Target, a chemosensory protein from Ditrysia: MLAVCFLVYIVTPVLSDYYNPRYDDFDINPLIENDRILVSYSKCFLDQGPCTPEAKDFKKVIPEALESSCGKCSPKQKQLIKTVIRAIIAAHPYTWDQLVNKYDGEKKHRETFNKFLEEKDR

Starting antibody Fv: VH: EVQLVQSGAEVKKPGSSVKVSCKASGYTFSDYDISWVRQAPGQGLEWMGVIYPWYGLTNYAQKFQGRVTITADESTSTAYMELSSLRSEDTAVYYCARRSPTSPNSEFYWGQGTLVTVSS VL: NFMLTQPHSVSESPGKTVTISCTRSSGKKLPTPVQWYQQRPGSAPTTVIYEFDKRGSGVPDRFSGSIDSSSNSASLTISGLKTEDEADYYCQSVDLKTAQEVFGGGTKLTVL

Modelled complex:
């Protein structure tokens, strides 16, 4: 009994999991080399077009990632997300406004989102 | 009606800094980005950087990284571009420009331009 | 960043048609839709075409935009040329990898 409780206590603090590590190496080059693909993902997230299997998975976690300031995103995932977000903002500011209105319509994540985007990765 | 009104012309010495203002009206300032573009005499348009006022997020052209600072003041609906360590080749007309806030298009609205002359 | 190449100048007679090209270097596809701006001497630029082929507010329908079949070049076409069309024309796109706005070098249109 004591040995089991001790092992659970030790292991629990070490099990801070990121989202599935297979997404650490998700290839974003199609999104940042082809505006049609970038727009297609954005339309999926807005319920304005079909989703690929990967886009559907990403869409499901948007509310949690936003609430936690990407707290469960690995360092690699954070970099990929920042790159795609900056591309959307730069090329499609109206689409970006729609995304913000859909997922942060009460505008409550402004400060934490700014901090996330300005973080330097290590 | 969207308007971007910039501060007046400036004459600066090499090594100094300039801060150009761009006051926006006719839309909700924080909703849309403001880009800064310059044009040296007889030359083309050169993008310098952008700010997204709602998030305060900036992105600068590599050429100007370390010398340019773009800021926004929501309370006055005003964006600012500051260029430091001025050289004679920084003599140009500096424009602010904004994309359409209410359209799916990327149409730009341009300020009138601000001439900055760098001379000894 | 990538580069956008335009002819330095083009000229044509009133009533005729001119086409100005905007080509991404190295034959690579344009990453985002192309905008076209008109700049008359002493004036700020104004939008004539956005998203390859859509006209800006108040722009006459004799201005049109297109993209070639290989998607590495965009074109601005001005039909029924008028002397008021004499201006500098700039194309613009976005480098999605770096979120950088990129302008072409500009084309001076002379209407003879």
């Amino acid at each position: 009994m004591l040995a089991v409780c001790f092992l659970v206590y030790i292991v629990t603090p070490v099990l801070s999991d990121y989202y599935n590590p297979r997404y650490d190496d998700f290839d974003i080059n199609p999104l940042i080399e082809n505006d049609r693909i970038l727009v297609s993902y954005s339309k999926c997230f807005l319920d304005q077009g079909p989703c690929t299997p990967e886009a559907k998975d990403f869409k499901k976690v948007i509310p949690e990632a936003l609430e936690s300031s990407c707290g469960k995103c690995s360092p690699k995932q954070k970099q990929l997300i920042k790159t795609v977000i900056r591309a959307i903002i730069a090329a499609h500011p109206y689409t970006w406004d729609q995304l913000v209105n859909k997922y942060d319509g009460e505008k409550k994540h402004r400060e934490t989102f700014n901090k996330f985007l300005e973080e330097k990765d290590r | 009606e969207v308007q971007l009104v910039q501060s007046g012309a400036e004459v600066k010495k090499p090594g100094s800094s300039v801060k150009v203002s761009c006051k926006a009206s006719g839309y909700t300032f924080s909703d849309y980005d403001i880009s800064w573009v310059r044009q040296a005499p007889g030359q083309g348009l050169e993008w310098m950087g952008v700010i997204y006022p709602w998030y305060g997020l900036t992105n600068y052209a590599q050429k100007f990284q370390g010398r340019v600072t773009i800021t926004a003041d929501e309370s006055t609906s005003t964006a600012y571009m500051e260029l430091s360590s001025l050289r004679s080749e920084d003599t140009a007309v500096y424009y602010c420009a904004r994309r359409s806030p209410t359209s799916p298009n990327s149409e730009f609205y341009w300020g009138q331009g601000t001439l900055v002359t760098v001379s000894s | 960043n990538f580069m956008l190449t335009q002819p330095h100048s083009v000229s044509e007679s009133p009533g005729k048609t001119v086409t100005i090209s905007c080509t991404r270097s190295s034959g690579k596809k344009l990453p985002t839709p192309v905008q076209w701006y008109q700049q008359r001497p002493g004036s700020a630029p104004t939008t004539v075409i956005y998203e390859f082929d859509k006209r800006g507010s108040g722009v006459p329908d004799r201005f049109s935009g297109s993209i070639d079949s290989s998607s590495n070049s965009a074109s601005l076409t001005i039909s029924g040329l008028k002397t008021e069309d004499e201006a500098d024309y700039y194309c613009q796109s976005v480098d999605l990898k770096t979120a950088q706005e990129v302008f072409g070098g500009g084309t001076k249109l002379t209407v003879l």

The site was mostly helical. The heavy chain (HC) met target residues Ile89, Tyr94, Trp96, Arg110 and Asn114, while the light chain (LC) covered Ile32, Asp35, Leu38, Ala87, Ala90 and Ala91. Below, binder residues are marked HC or LC and numbered sequentially along each chain; unmarked residues belong to the target. All structures and effects on binding were predicted by computer, not measured in a laboratory. Each variant was built on the best design so far, the incumbent.

## Variant 1

HC Pro101Gly and HC Pro104Leu replaced prolines that respectively grazed and rested against Tyr94. Versus the incumbent, the variant was predicted to bind far worse. It could not be placed reliably, perhaps because losing both rings loosened CDR-H3.

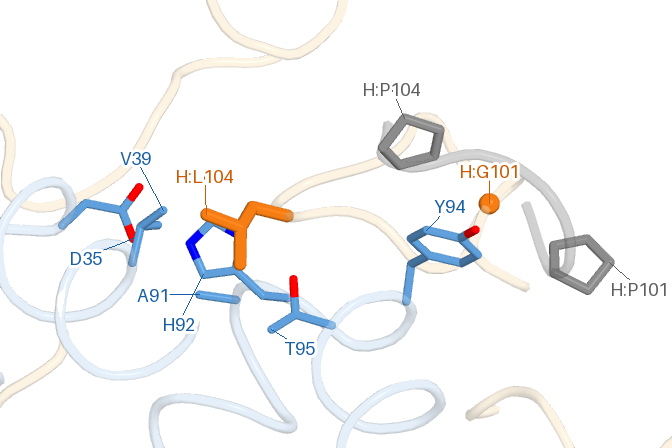
HC Pro101Gly and HC Pro104Leu are overlaid on the earlier pose near Tyr94, with old side chains gray, new ones orange and target residues blue. The close-ups each come from a single predicted structure, whose polar contacts are dashed; the text follows the consensus of the predictions, so the two can differ.

## Variant 2

LC Ala99Asp changed a small residue lying against Arg86. In the prediction, this binder greatly underperformed the incumbent. No dependable pose emerged: despite the nearby arginine, the spot may lack the room or water that a carboxylate needs.

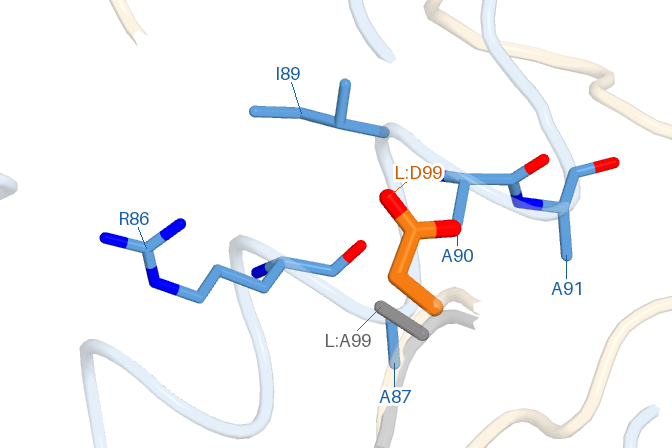
LC Ala99Asp is overlaid on the earlier pose near Arg86 and Ala90.

## Variant 3

HC Thr58Tyr altered a residue skimming Arg86 and Glu118, and LC Leu96Lys one nestled among Ile32, Leu38 and Ala87. With these swaps, predicted binding went down sharply. The pose was uncertain, but burying a charge in that nonpolar patch was a plausible cost.

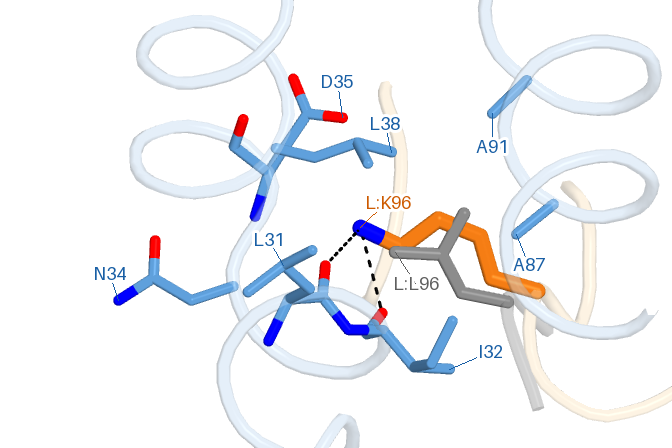
LC Leu96Lys is shown with Ile32, Leu38 and Ala87.

## Variant 4

HC Pro101Tyr, at the edge of Tyr94, accompanied LC Ala99Glu, at the Arg86 contact. After both swaps, the expected affinity was lower. No reliable pose was available, though the earlier aspartate result cast suspicion on the glutamate.

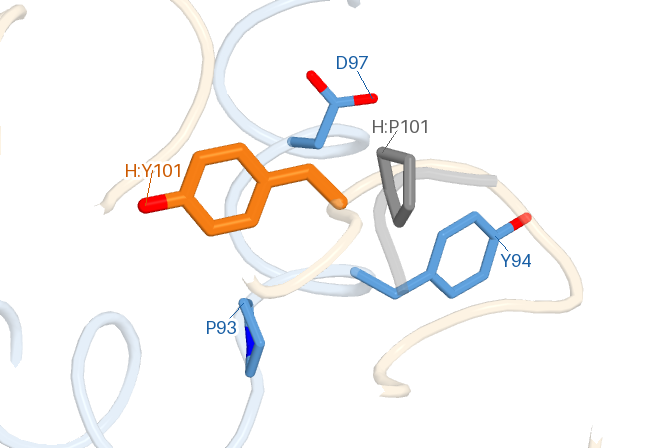
HC Pro101Tyr is shown with Pro93, Tyr94 and Asp97.

## Variant 5

HC Trp54Leu removed a ring lying against Lys107 and Arg110, while LC Leu96Arg replaced the leucine touching Ile32, Leu38 and Ala87. Versus the incumbent, the pair was modelled to bind worse.

HC Leu54 met Asp97, Val100 and Lys107. LC Arg96 formed a salt bridge with Asp35 but left Leu38 and Ala87, and hydrogen bonds from HC Arg99 to Ala90 and LC Pro31 to Asp35 disappeared. The new contacts apparently did not repay these losses.

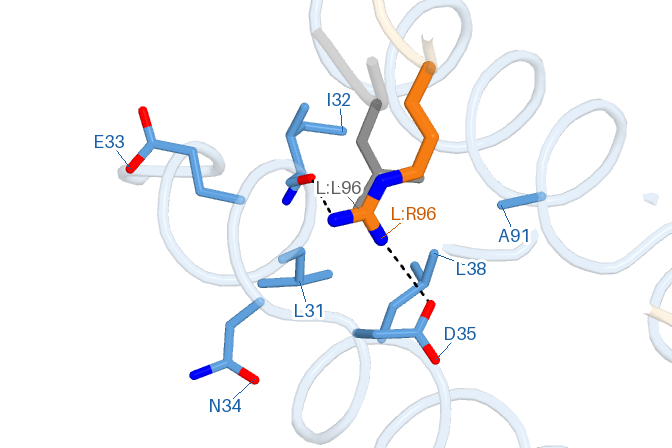
LC Leu96Arg is shown with Ile32, Asp35 and Ala91.

## Variant 6

HC Leu57Asp changed a contact with Arg86 and Leu117, and HC Thr102Tyr enlarged a residue brushing Tyr94. The binder fell far short of the incumbent in the prediction. Its placement was unresolved; either the lost hydrophobic packing or the added bulk could have been responsible.

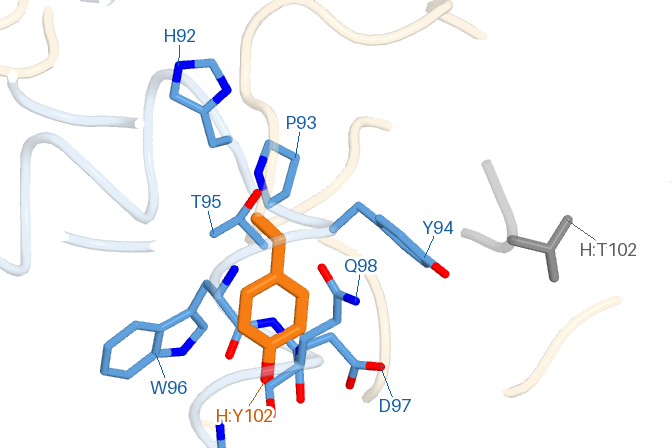
HC Thr102Tyr is overlaid on the earlier pose near Tyr94 and Asp97.

## Variant 7

HC Pro104Ile replaced the proline against Tyr94, and LC Lys97Val a lysine that lay along Ile32 and paired with Glu33. With these swaps, computed binding dropped steeply. No trustworthy pose remained, possibly reflecting a less rigid loop, the missing salt bridge, or both.

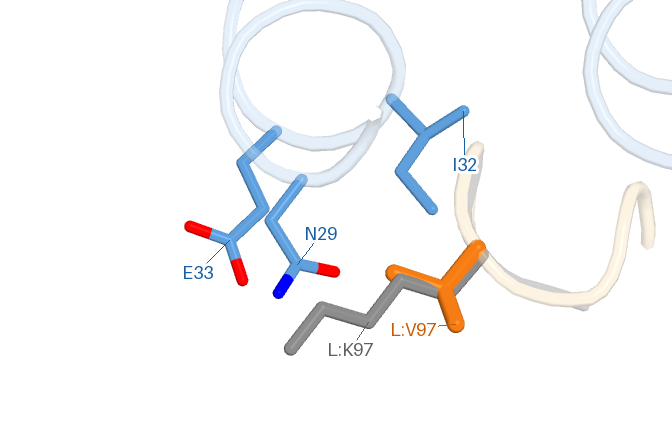
LC Lys97Val is shown with Ile32 and Glu33.

## Variant 8

LC Leu96His and LC Ala99Val altered the contacts with the Ile32 patch and Arg86, respectively. Afterward, the predicted affinity was much lower. The pose was indeterminate, but histidine may have been too polar, or valine too bulky.

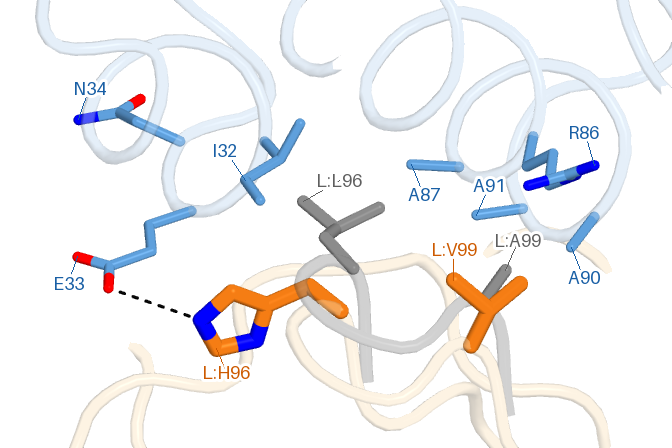
LC Leu96His and LC Ala99Val are shown with Ile32, Arg86 and Ala87.

## Variant 9

HC Ser106Glu changed a residue without a lasting target contact, and LC Pro31Tyr one whose backbone hydrogen-bonded to that of Asp35. Versus the incumbent, the variant was predicted to bind about equally well, and the starting design stayed.

HC Glu106 remained unengaged, while LC Tyr31 traded the hydrogen bond for packing against Asn34 and Arg36. Gain and loss may have cancelled.

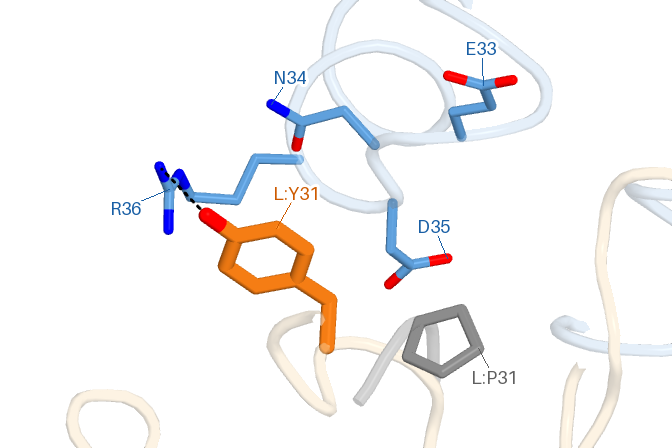
LC Pro31Tyr is shown near Asn34 and Arg36, with the old binder overlaid on the new pose.

## Variant 10

LC Pro31Thr alone replaced the same proline beside Asp35. As modelled, the binder far outperformed the incumbent and took its place.

LC Thr31 both hydrogen-bonded to the Asp35 backbone and packed against that residue. Elsewhere, HC Tyr55 gained a hydrogen bond to Trp96, and HC Pro104 lost its packing with Tyr94. A small hydroxyl-bearing side chain probably suited the exposed backbone at the start of this helix.

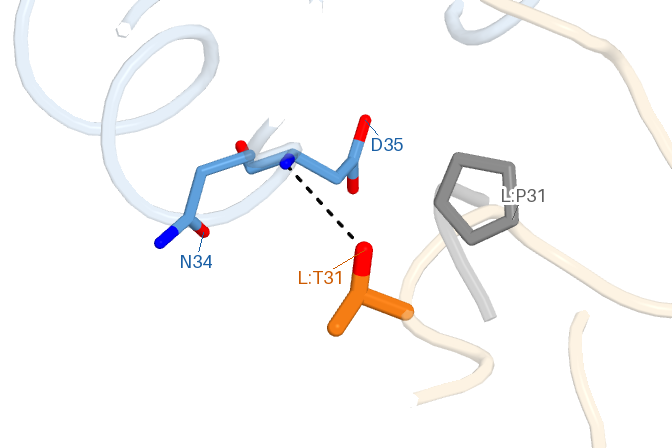
LC Pro31Thr is shown near Asn34 and Asp35, with the old binder overlaid on the new pose.

## Variant 11

LC Pro33His and LC Lys97Tyr replaced residues now touching His92 and Ile32, respectively. With both made, predicted binding went down greatly.

LC His33 bonded to the Ala91 backbone, and LC Tyr97 reached Ile32 and Thr83. However, LC Thr31 lost its hydrogen bond, LC Val94 left Ala90, and LC Ala99 left Arg86, suggesting that the larger rings displaced the light chain.

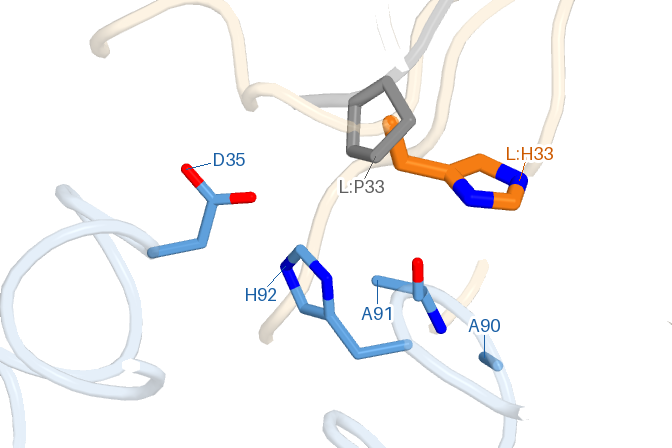
LC Pro33His is shown with Ala91 and His92.

## Variant 12

HC Ser30Thr changed a residue with no consistent partner, and LC Leu96Phe the leucine among Ile32, Asp35, Leu38 and Ala87. After these swaps, the computed affinity was far lower. No convincing pose was found. Hydrophobicity alone was probably insufficient at LC position 96, where a rigid ring might not fit.

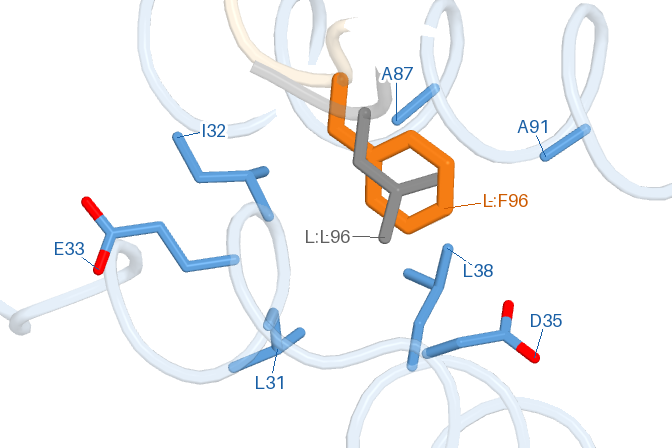
LC Leu96Phe is shown with Ile32, Leu38 and Ala87.

## Variant 13

HC Trp54Arg replaced the ring against Lys107 and Arg110, and LC Val94Ile extended a side chain over Ala90 and Ala91. Versus the incumbent, the variant was predicted to bind better, so both swaps were carried forward.

HC Arg54 formed a salt bridge with Asp97, although it sat near the like-charged Arg110. LC Ile94 kept both alanine contacts, and HC Pro104 regained Tyr94. Charge pairing or fuller packing could have helped, but their effects were not separated.

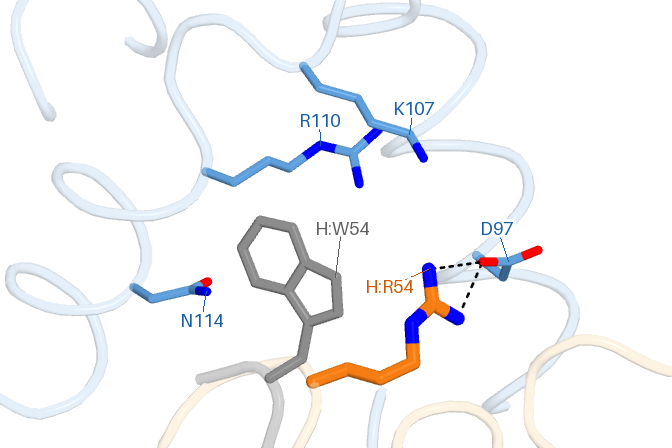
HC Trp54Arg is shown with Asp97, Arg110 and Asn114.

## Variant 14

HC Arg99Val removed an arginine that touched Pro93 and hydrogen-bonded to the backbone of Ile89 and Ala90; LC Pro33Arg replaced the proline against His92. In the prediction, this binder underperformed the incumbent.

HC Val99 made no lasting contact. LC Arg33 bonded to the Ala90 backbone instead, but the LC Thr31 hydrogen bond and LC Ala99 packing vanished, as in variant 11. Bulk at LC position 33 may again have shifted the chain.

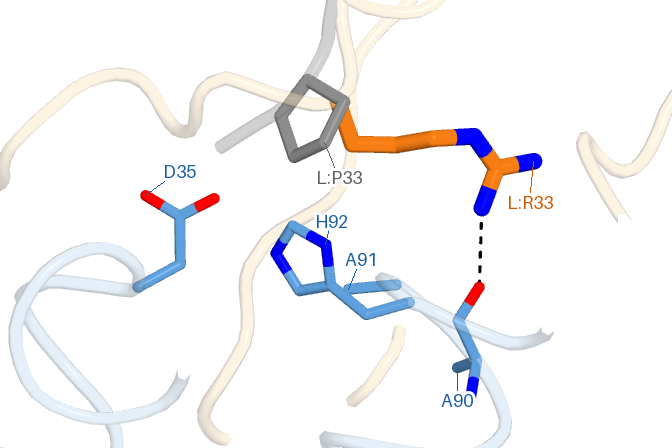
LC Pro33Arg is shown with Ala90, Ala91 and His92.

## Variant 15

HC Pro101Val changed a residue now resting on Pro93, and LC Glu101Phe one without a regular target contact. With these swaps, modelled binding went up, and the variant became the incumbent.

HC Val101 retained Pro93, LC Phe101 only brushed Ala90, and HC Arg99 lost its bond to Ile89. These contacts did not explain the gain.

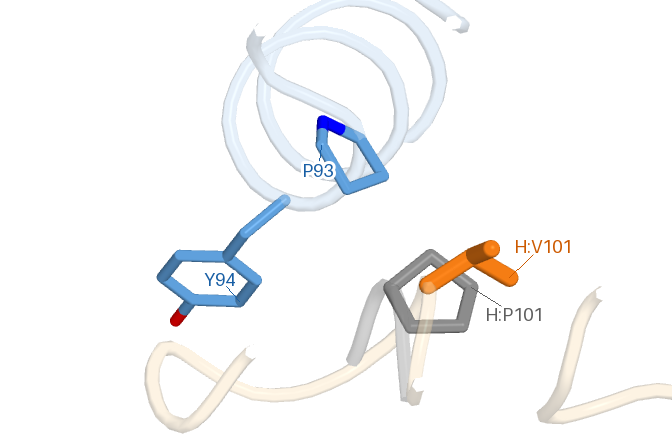
HC Pro101Val is shown with Pro93 and Tyr94.

## Variant 16

HC Arg54Leu removed the salt-bridge partner of Asp97, and HC Ser103Lys lengthened a residue grazing Tyr94. After both swaps, the predicted affinity was about the same, and the incumbent stayed.

HC Leu54 kept the backbone hydrogen bond to Asn114, HC Lys103 remained peripheral, and HC Leu57 lost Leu117 and Glu118. The salt bridge thus appeared dispensable, unless the lysine compensated.

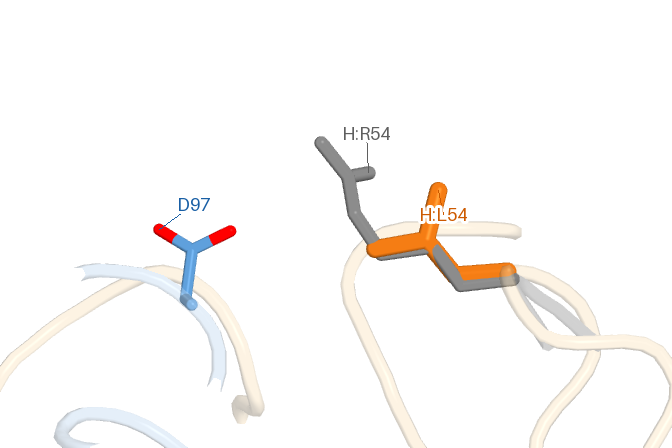
HC Arg54Leu is shown with Asp97.

## The resulting design

Variant 15 ranked highest and was predicted to bind far better than the start. It carried HC Trp54Arg, HC Pro101Val, LC Pro31Thr, LC Val94Ile and LC Glu101Phe.

Its sequence: VH: EVQLVQSGAEVKKPGSSVKVSCKASGYTFSDYDISWVRQAPGQGLEWMGVIYPRYGLTNYAQKFQGRVTITADESTSTAYMELSSLRSEDTAVYYCARRSVTSPNSEFYWGQGTLVTVSS VL: NFMLTQPHSVSESPGKTVTISCTRSSGKKLTTPVQWYQQRPGSAPTTVIYEFDKRGSGVPDRFSGSIDSSSNSASLTISGLKTEDEADYYCQSIDLKTAQFVFGGGTKLTVL

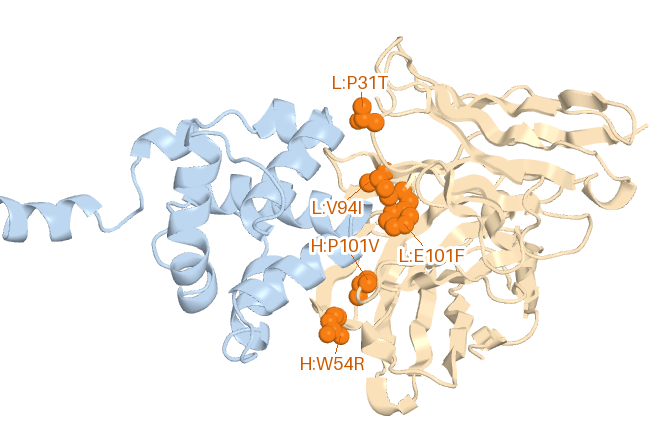
The whole complex is shown with the target pale blue, the binder pale orange and side chains differing from the start as orange spheres.

On the light chain, the predictions favored a close fit: threonine at position 31 for Asp35, leucine at 96 for the Ile32, Leu38 and Ala87 patch, an aliphatic residue at 94 over Ala90 and Ala91, and alanine at 99 against Arg86. On the heavy chain, the favored design used Tyr52 and Tyr55 to cover target Ile89, with HC Leu57 against Leu117, HC Arg99 bonded to the Ala90 backbone, and HC Val101 and HC Pro104 against Pro93 and Tyr94. HC position 54 seemed to accept either arginine or leucine.

The predictions disfavored aspartate at LC position 99. With less certainty, because the swaps came in pairs, they also argued against charged or aromatic residues at LC 96, bulk at LC 33, and replacing LC Lys97, HC Leu57, HC Arg99 or HC Pro104. Overall, they favored snug nonpolar packing and hydrogen bonds to the target's backbone over charges added merely because an opposite charge lay nearby.